# Binder mutations against an Rrf2 family transcriptional regulator

The target is an Rrf2 family transcriptional regulator from Pseudomonadota.

Target sequence: MTKDRRARTDGRLSRMLHVLLHMARQDVAFTSDQIAKMLNTNPVLVRRTMAGLREAGYVRSEKGHGGGWTLAKDLSNVSLLDIYKALGGSTIFAIGNINDNPECAVERVVNGAMNDALNEAEALLMERFEAVALSDLAQQFDEICRARGWDDNPHSV

Starting minibinder sequence: MTKLEKLLALGQILADKFIEAAKTGSPEAPEYVEKLDAVYFEHVQESGDWELYDKTIKLFEEYEKLQ

Predicted structure:
């Protein structure tokens, strides 16, 4: 059975935003093992995801044993959409628009209408992602941490 | 052999095993993904050269699409 592509994409975006915000706040390098522990996942998945962000120019890996991941850009010019695209930007709605049967007029009409609605919804979502600056999220996160006294507290997530 | 030469040699063996496992639908293919990822990422850490690791990521992604 194939995995739900939507669930996979959603998980990567949320996890990577979590990591990037912590990197920005703490201004330190994190190893793949440390990130895997933070996210309750494995280092292979972390390295694959971070490699994509590195290729897009958002993070870098320090050379040497125990080298870690750091931000390669300040977050003031990075949107949620930028990160979404860097992670591979896949179809958000996994609804059966691949079942188009050109010989069935009813199915073609239904799939056409469904595809139009899904495309409009996706465009709106992308517009909203572009409007979300990572620096604003980082500021909100920092304000929460300061209000709660969580600067060194493991519950700051 | 240098450490880098050892990593490249082991990586090649693991890549060949992965390709064979993927072609035959063997349940061992995911295990070779993990081993190859670790070996070629260590190569990155020792050399600073990302070329092999980036290509390997794309190979794994193509394999997963076919599953």
């Amino acid at each position: 059975m194939t995995k739900d592509r939507r669930a996979r994409t959603d998980g990567r975006l949320s996890r990577m935003l979590h990591v990037l915000l912590h990197m920005a706040r703490q201004d330190v390098a994190f190893t793949s093992d440390q990130i895997a522990k933070m996210l309750n996942t494995n280092p292979v998945l972390v390295r694959r995801t971070m490699a994509g962000l590195r290729e897009a120019g958002y993070v870098r890996s320090e050379k040497g044993h125990g080298g870690g991941w750091t931000l390669a850009k300040d977050l003031s010019n990075v949107s949620l959409l930028d990160i979404y695209k860097a992670l591979g930007g896949s179809t958000i709605f996994a609804i059966g628009n691949i079942n188009d049967n050109p010989e069935c007029a009813v199915e073609r009409v239904v799939n056409g209408a469904m595809n139009d609605a899904l495309n409009e919804a996706e465009a709106l979502l992308m517009e909203r992602f572009e409007a979300v600056a990572l620096s604003d999220l980082a500021q909100q996160f920092d304000e929460i941490c300061r209000a709660r006294g969580w600067d060194d507290n493991p519950h700051s997530v | 052999m240098t450490k880098l030469e050892k990593l490249l040699a082991l990586g090649q063996i693991l890549a060949d095993k992965f390709i064979e496992a993927a072609k035959t639908g063997s349940p061992e293919a995911p295990e070779y993904v993990e081993k190859l990822d670790a070996v070629y990422f260590e190569h990155v850490q020792e050399s600073g050269d990302w070329e092999l690791y980036d290509k390997t990521i794309k190979l794994f992604e193509e394999y997963e699409k076919l599953q």

All structures and outcomes here were computed, and none was measured in an experiment.

## 1. F41E

Binder F41, in helix 2, lay against target R47 and W69. Its replacement was predicted to diminish binding sharply relative to the parent sequence (the best design so far, here the starting one), which was kept. The variant could not be placed reliably, perhaps because glutamate alone did not make up for the lost ring in this background.

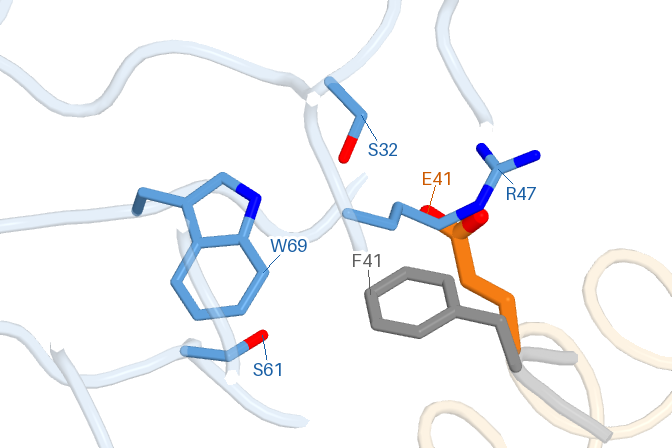
F41E overlaid on the parent pose near target S32, R47, S61 and W69, with the old side chain gray, the new one orange and target residues blue. In every panel, a dashed line is a polar contact in that particular model; only those that persist from model to model count as bonds in the text.

## 2. Q45F/F60Y

Binder Q45, in helix 2, grazed target K63, G64 and G67, while F60, in helix 3, grazed target R48. Computed binding went far down, and the pair was dropped. The binding mode was uncertain, and such marginal starting contacts did not explain the loss.

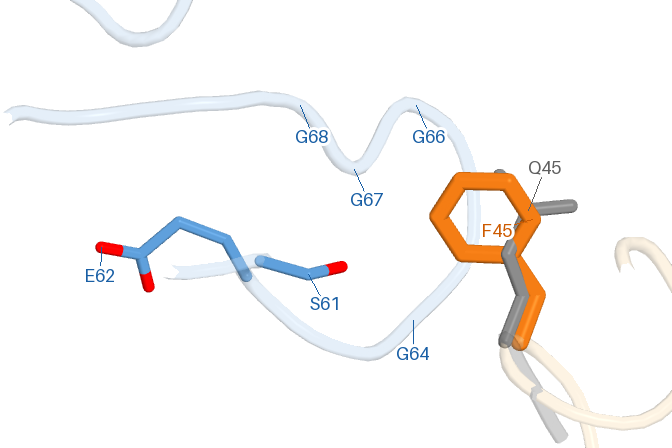
Q45F with target S61, E62, G64, G66, G67 and G68.

## 3. D37Y/Q45Y

Binder D37, in helix 2, touched target V44 and formed a salt bridge with R47; Q45 skimmed the target's glycine-rich loop. The variant was a much poorer predicted binder and was discarded. No dependable complex emerged. Losing the salt bridge may have contributed, but the two tyrosines could not be judged separately.

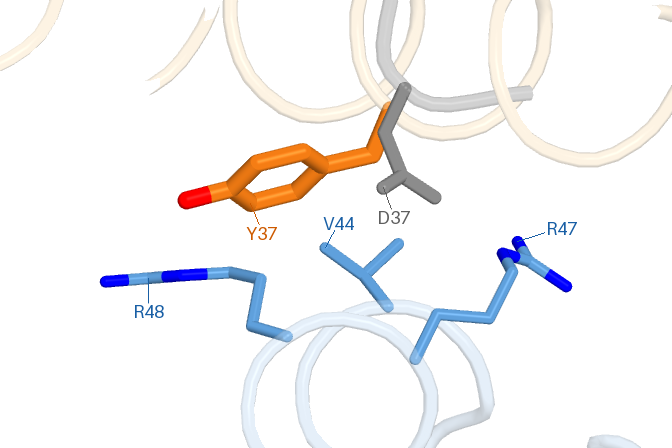
D37Y overlaid on the parent pose near target V44, R47 and R48.

## 4. S47D/Y53W

Binder S47, in helix 2, brushed target K63, and Y53, in helix 3, brushed target R47, R48 and A51. The predicted effect was strongly negative, so the parent sequence stayed. The variant's placement was unresolved; the larger ring may have fitted badly, though the added charge could also have mattered.

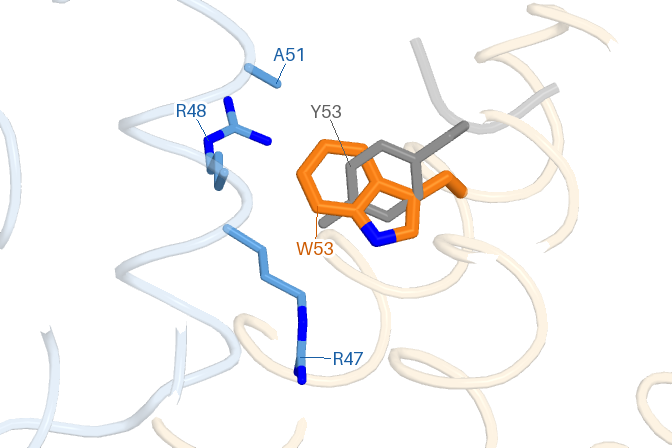
Y53W with target R47, R48 and A51.

## 5. D37F/F41E/F60Y

Binder D37 paired with target R47 and touched V44, F41 rested on R47 and W69, and F60 lightly met R48. Predicted affinity was higher, and this variant became the parent sequence.

The pose shifted. E41 now formed a salt bridge with target R47, F37 lay against V44 and R47, and Y60 reached V44. Binder Y53 settled against R47, and binder E34 left V44 to pair with R47, though it also approached the like-charged target D33. Since F41E had failed alone, it apparently needed one or both companions, perhaps to replace the aromatic contact with R47.

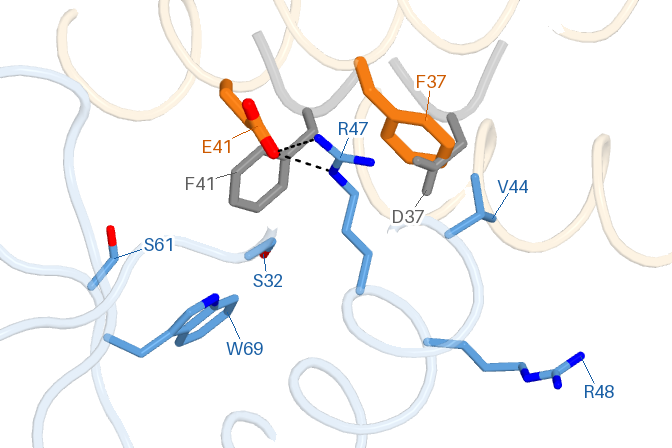
F41E and D37F with target S32, V44, R47, R48, S61 and W69.

## 6. F37S/W50F

Binder F37 covered target V44 and R47, while W50, in helix 3, leaned on R54, S61 and W69. Computed binding went up, and both mutations were carried forward.

S37 touched target R47 and hydrogen-bonded to it through both backbone and side chain, and F50 kept all three of the tryptophan's partners. Binder E41 gained contact with target S32, including hydrogen bonds to its side chain and backbone. Binder E34 lost both its R47 salt bridge and its proximity to D33. The richer polar network may explain the gain, but neither mutation was isolated.

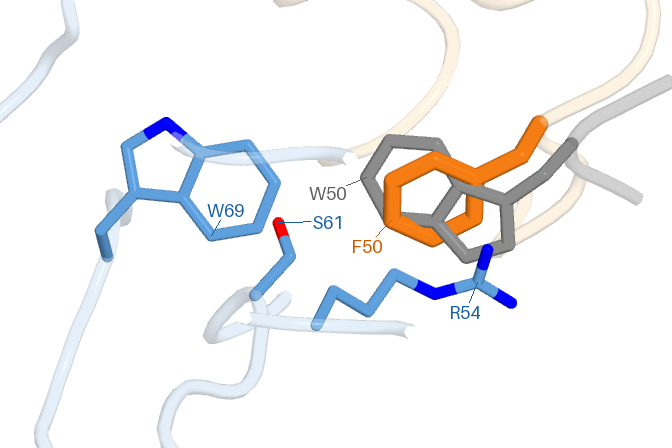
W50F with target R54, S61 and W69.

## 7. K3M/E64D

Binder K3, in helix 1, had no lasting target contact; E64, in helix 3, formed a salt bridge with target R48. Predicted affinity was far lower, and the pair was rejected. No trustworthy pose was found. Aspartate keeps the charge but may have been too short to reach R48, although an indirect effect of K3M remained possible.

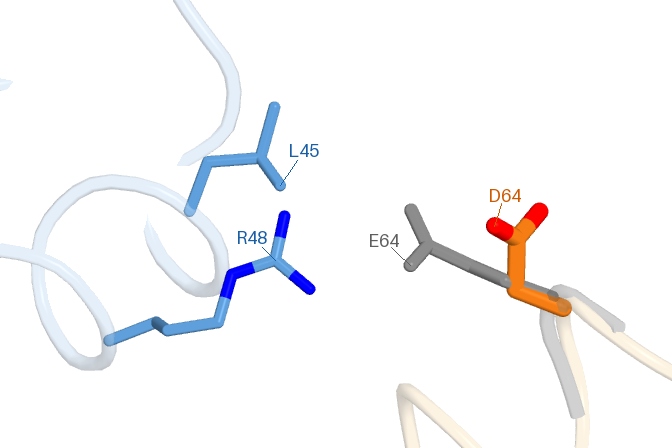
E64D overlaid on the parent pose near target L45 and R48.

## 8. E41S/F50Y/I57Q

Binder E41 bonded to target S32 and R47, F50 contacted R54, S61 and W69, and I57, in helix 3, lay along R47 and R48. This combination was predicted to diminish binding greatly and was set aside. Its position on the target was unclear. Removing a salt bridge while making two nonpolar contacts more polar offered several possible causes.

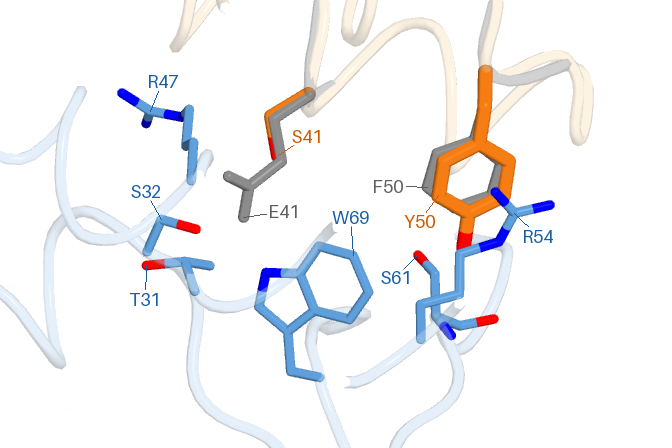
E41S and F50Y overlaid on the parent pose near target T31, S32, R47, R54, S61 and W69.

## 9. Q45F

Binder Q45 made a backbone-to-backbone hydrogen bond with target G64. The variant was a better predicted binder and took over as the parent sequence.

F45 nestled against target T31, S61, G67, G68 and W69. Binder E41 added contacts with R47 and W69, including a hydrogen bond to the latter. Binder S37 kept only its side-chain hydrogen bond to R47, and F50 lost S61. Glycines leave the backbone exposed, which probably suited a flat ring. This mutation had been part of the unsuccessful variant 2, so its value likely depended on the intervening changes.

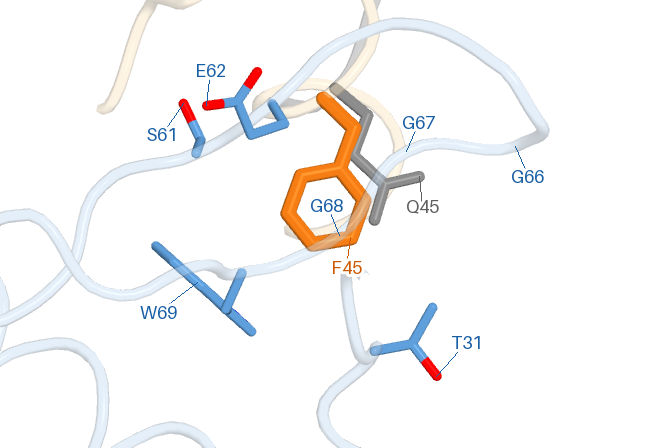
Q45F with target T31, S61, E62, G66, G67, G68 and W69.

## 10. D54N

Binder D54, in helix 3, formed a salt bridge with target R54 while sitting near the like-charged E55. The predicted effect of the amide was strongly negative, and D54 was retained. N54 made no persistent target contact, and binder I57 lost touch with R47. The attraction to R54 apparently outweighed any repulsion from E55.

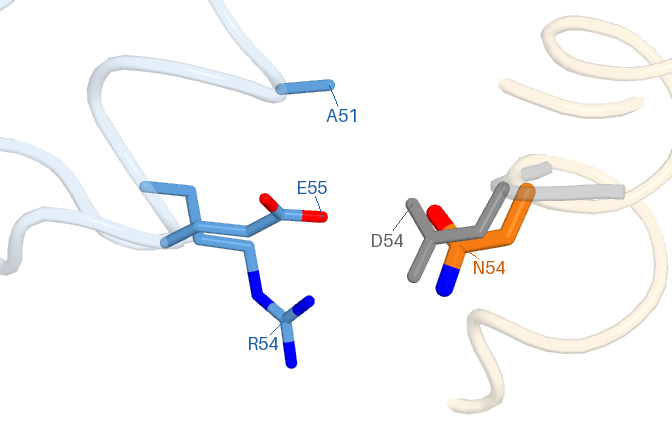
D54N with target A51, R54 and E55.

## 11. E41F

Binder E41 touched target S32, R47 and W69, hydrogen-bonding to S32 and W69 and pairing with R47's charge. Restoring the original phenylalanine sent computed binding steeply down, so E41 stayed. No reliable pose remained. The ring had served in the starting design, but the remodelled interface seemed to rely on polar bonds it could not supply.

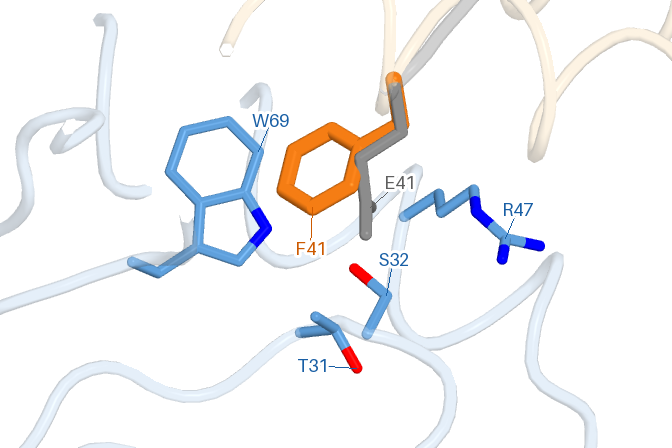
E41F overlaid on the parent pose near target T31, S32, R47 and W69.

## 12. F50R

Binder F50 sat against target R54 and W69. The arginine variant was a far poorer predicted binder and was not kept. Its binding mode was undetermined, plausibly because it removed a ring and placed a positive charge beside R54.

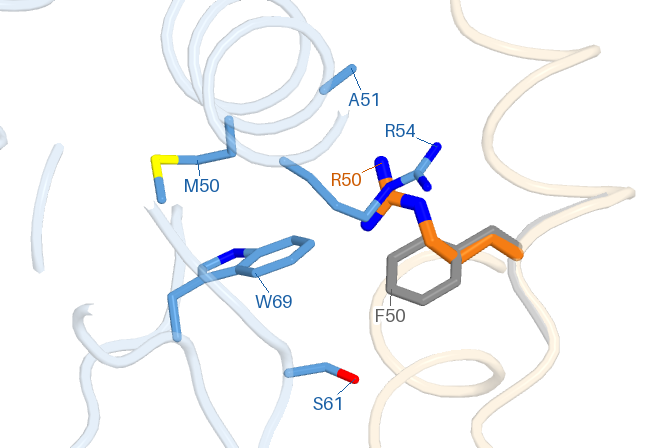
F50R overlaid on the parent pose near target M50, A51, R54, S61 and W69.

## 13. E41A/Y60F

Binder E41 linked target S32, R47 and W69, and Y60 touched V44. Predicted affinity was much lower, leaving the parent sequence unchanged. The complex was poorly defined. Alanine could make none of the carboxylate's bonds, a likely cause, though the missing tyrosine hydroxyl may have contributed.

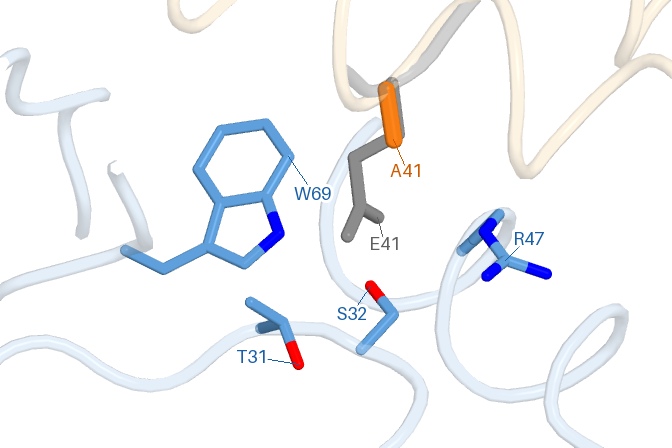
E41A overlaid on the parent pose near target T31, S32, R47 and W69.

## 14. F45Q/I57E

Binder F45 occupied the patch around target G67, G68 and W69, while I57 rested along R47 and R48. Computed binding dropped heavily, and neither mutation was adopted. No credible placement resulted. Reverting position 45 presumably gave up its earlier gain, and a glutamate near two arginines did not compensate.

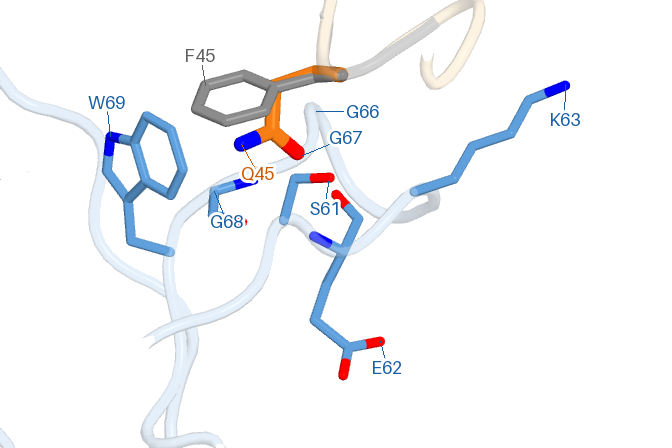
F45Q overlaid on the parent pose near target S61, E62, K63, G66, G67, G68 and W69.

## 15. A38V/F45M/D54E

Binder A38, in helix 2, only skimmed target R47; F45 lay on the glycine-rich patch, and D54 paired with R54. The predicted effect was large and negative, so the variant was abandoned. Its pose was doubtful. Each change preserved broad chemical character, suggesting that shape or reach mattered in at least one position.

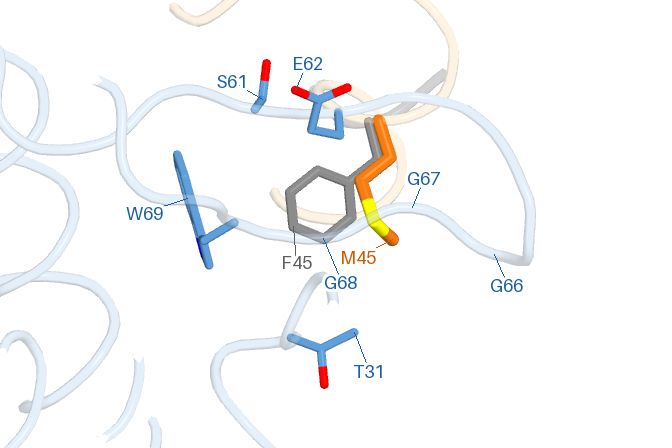
F45M overlaid on the parent pose near target T31, S61, E62, G66, G67, G68 and W69.

## 16. E34L/Y53F/D54I

Binder E34, in helix 2, touched target V44, and D54 bridged to R54. Binder Y53 contacted target R47, A51 and W69 and hydrogen-bonded to R47's backbone. The variant was predicted to diminish binding severely and was dropped. It could not be positioned with confidence. Losing D54's charge, already costly in variant 10, could have sufficed, leaving the other mutations' effects unknown.

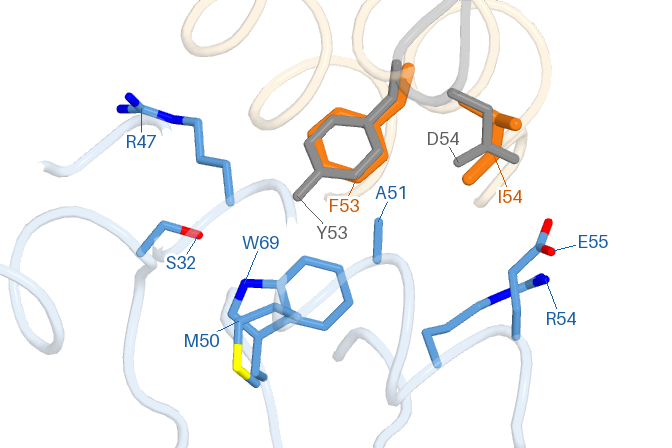
Y53F and D54I with target S32, R47, M50, A51, R54, E55 and W69.

## 17. E41W/F45R

Binder E41 bonded to target S32, R47 and W69, and F45 met W69 and the neighboring glycines. Predicted affinity was far lower, so the parent sequence stood. No convincing complex formed, perhaps because both the carboxylate network and the ring beside it were gone.

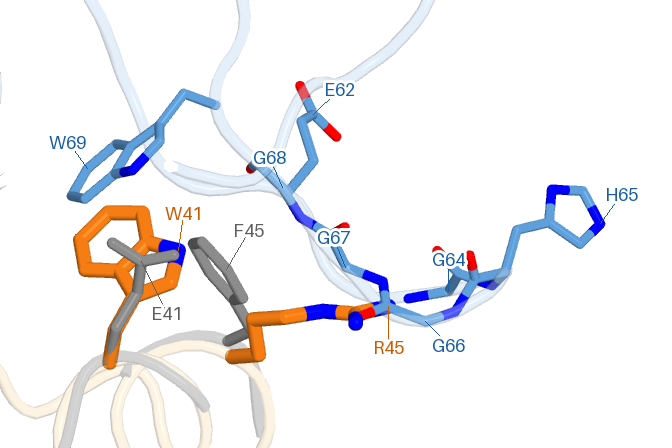
E41W and F45R overlaid on the parent pose near target E62, G64, H65, G66, G67, G68 and W69.

## 18. Y53K

Binder Y53 lay against target R47, A51 and W69 and hydrogen-bonded to R47's backbone. Computed binding went sharply down, and the tyrosine was kept. The variant's orientation was uncertain. Lysine lacks the ring and hydroxyl, and its charge was probably unwelcome near R47.

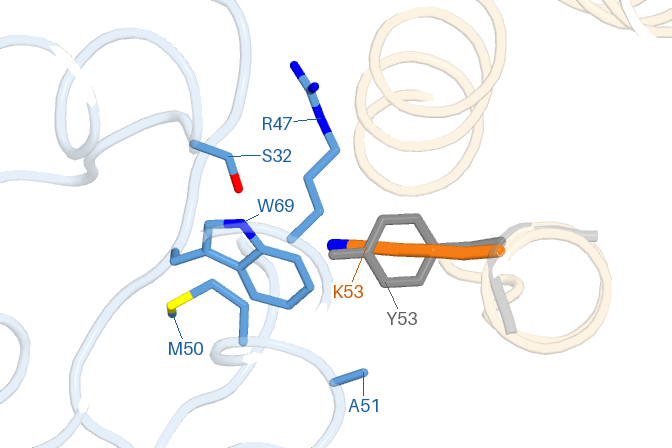
Y53K overlaid on the parent pose near target S32, R47, M50, A51 and W69.

## 19. E41Q/Y60H

Binder E41 held its salt bridge to target R47 and hydrogen bonds to S32 and W69, while Y60 contacted V44. The variant was a much poorer predicted binder and was rejected. No secure pose was obtained. Glutamine keeps glutamate's size, hinting that the charge mattered, but Y60H prevented a firm conclusion.

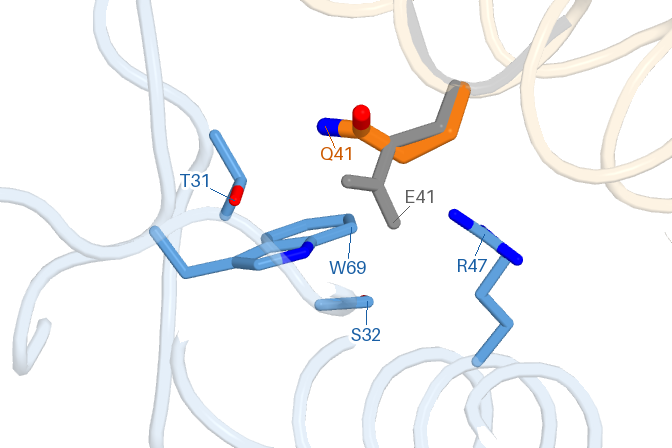
E41Q overlaid on the parent pose near target T31, S32, R47 and W69.

## What the predictions favor

Variant 9 was the best overall, carrying D37S/F41E/Q45F/W50F/F60Y. It was a far better predicted binder than the starting design, with a confidently modelled interface.

Final sequence: MTKLEKLLALGQILADKFIEAAKTGSPEAPEYVEKLSAVYEEHVFESGDFELYDKTIKLYEEYEKLQ

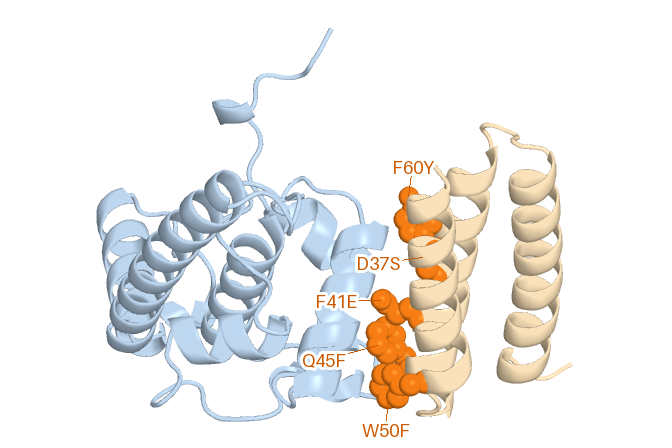
The final complex, with the target pale blue, the binder pale orange and side chains that differ from the start as orange spheres.

The predictions favor acidic side chains facing the target's arginines, flanked by aromatic rings. In this pose, binder position 41 needs glutamate to link target S32, R47 and W69, and position 54 favors aspartate opposite R54. Binder E61 and E64 pair with target R48.

Phenylalanine suits binder position 45, against the target's glycines and W69, and position 50, against R54 and W69. Tyrosine at 53 offers both a ring and a hydrogen bond to the target backbone. Binder S37, I57 and Y60 complete the contacts around target V44, R47 and R48, though none was varied alone.

The predictions argue against neutralizing binder E41 or D54 and against positive charges at 50 or 53. Even conservative swaps warrant caution, and context matters: F41E and Q45F each appeared in a poorer predicted binder before joining the best one.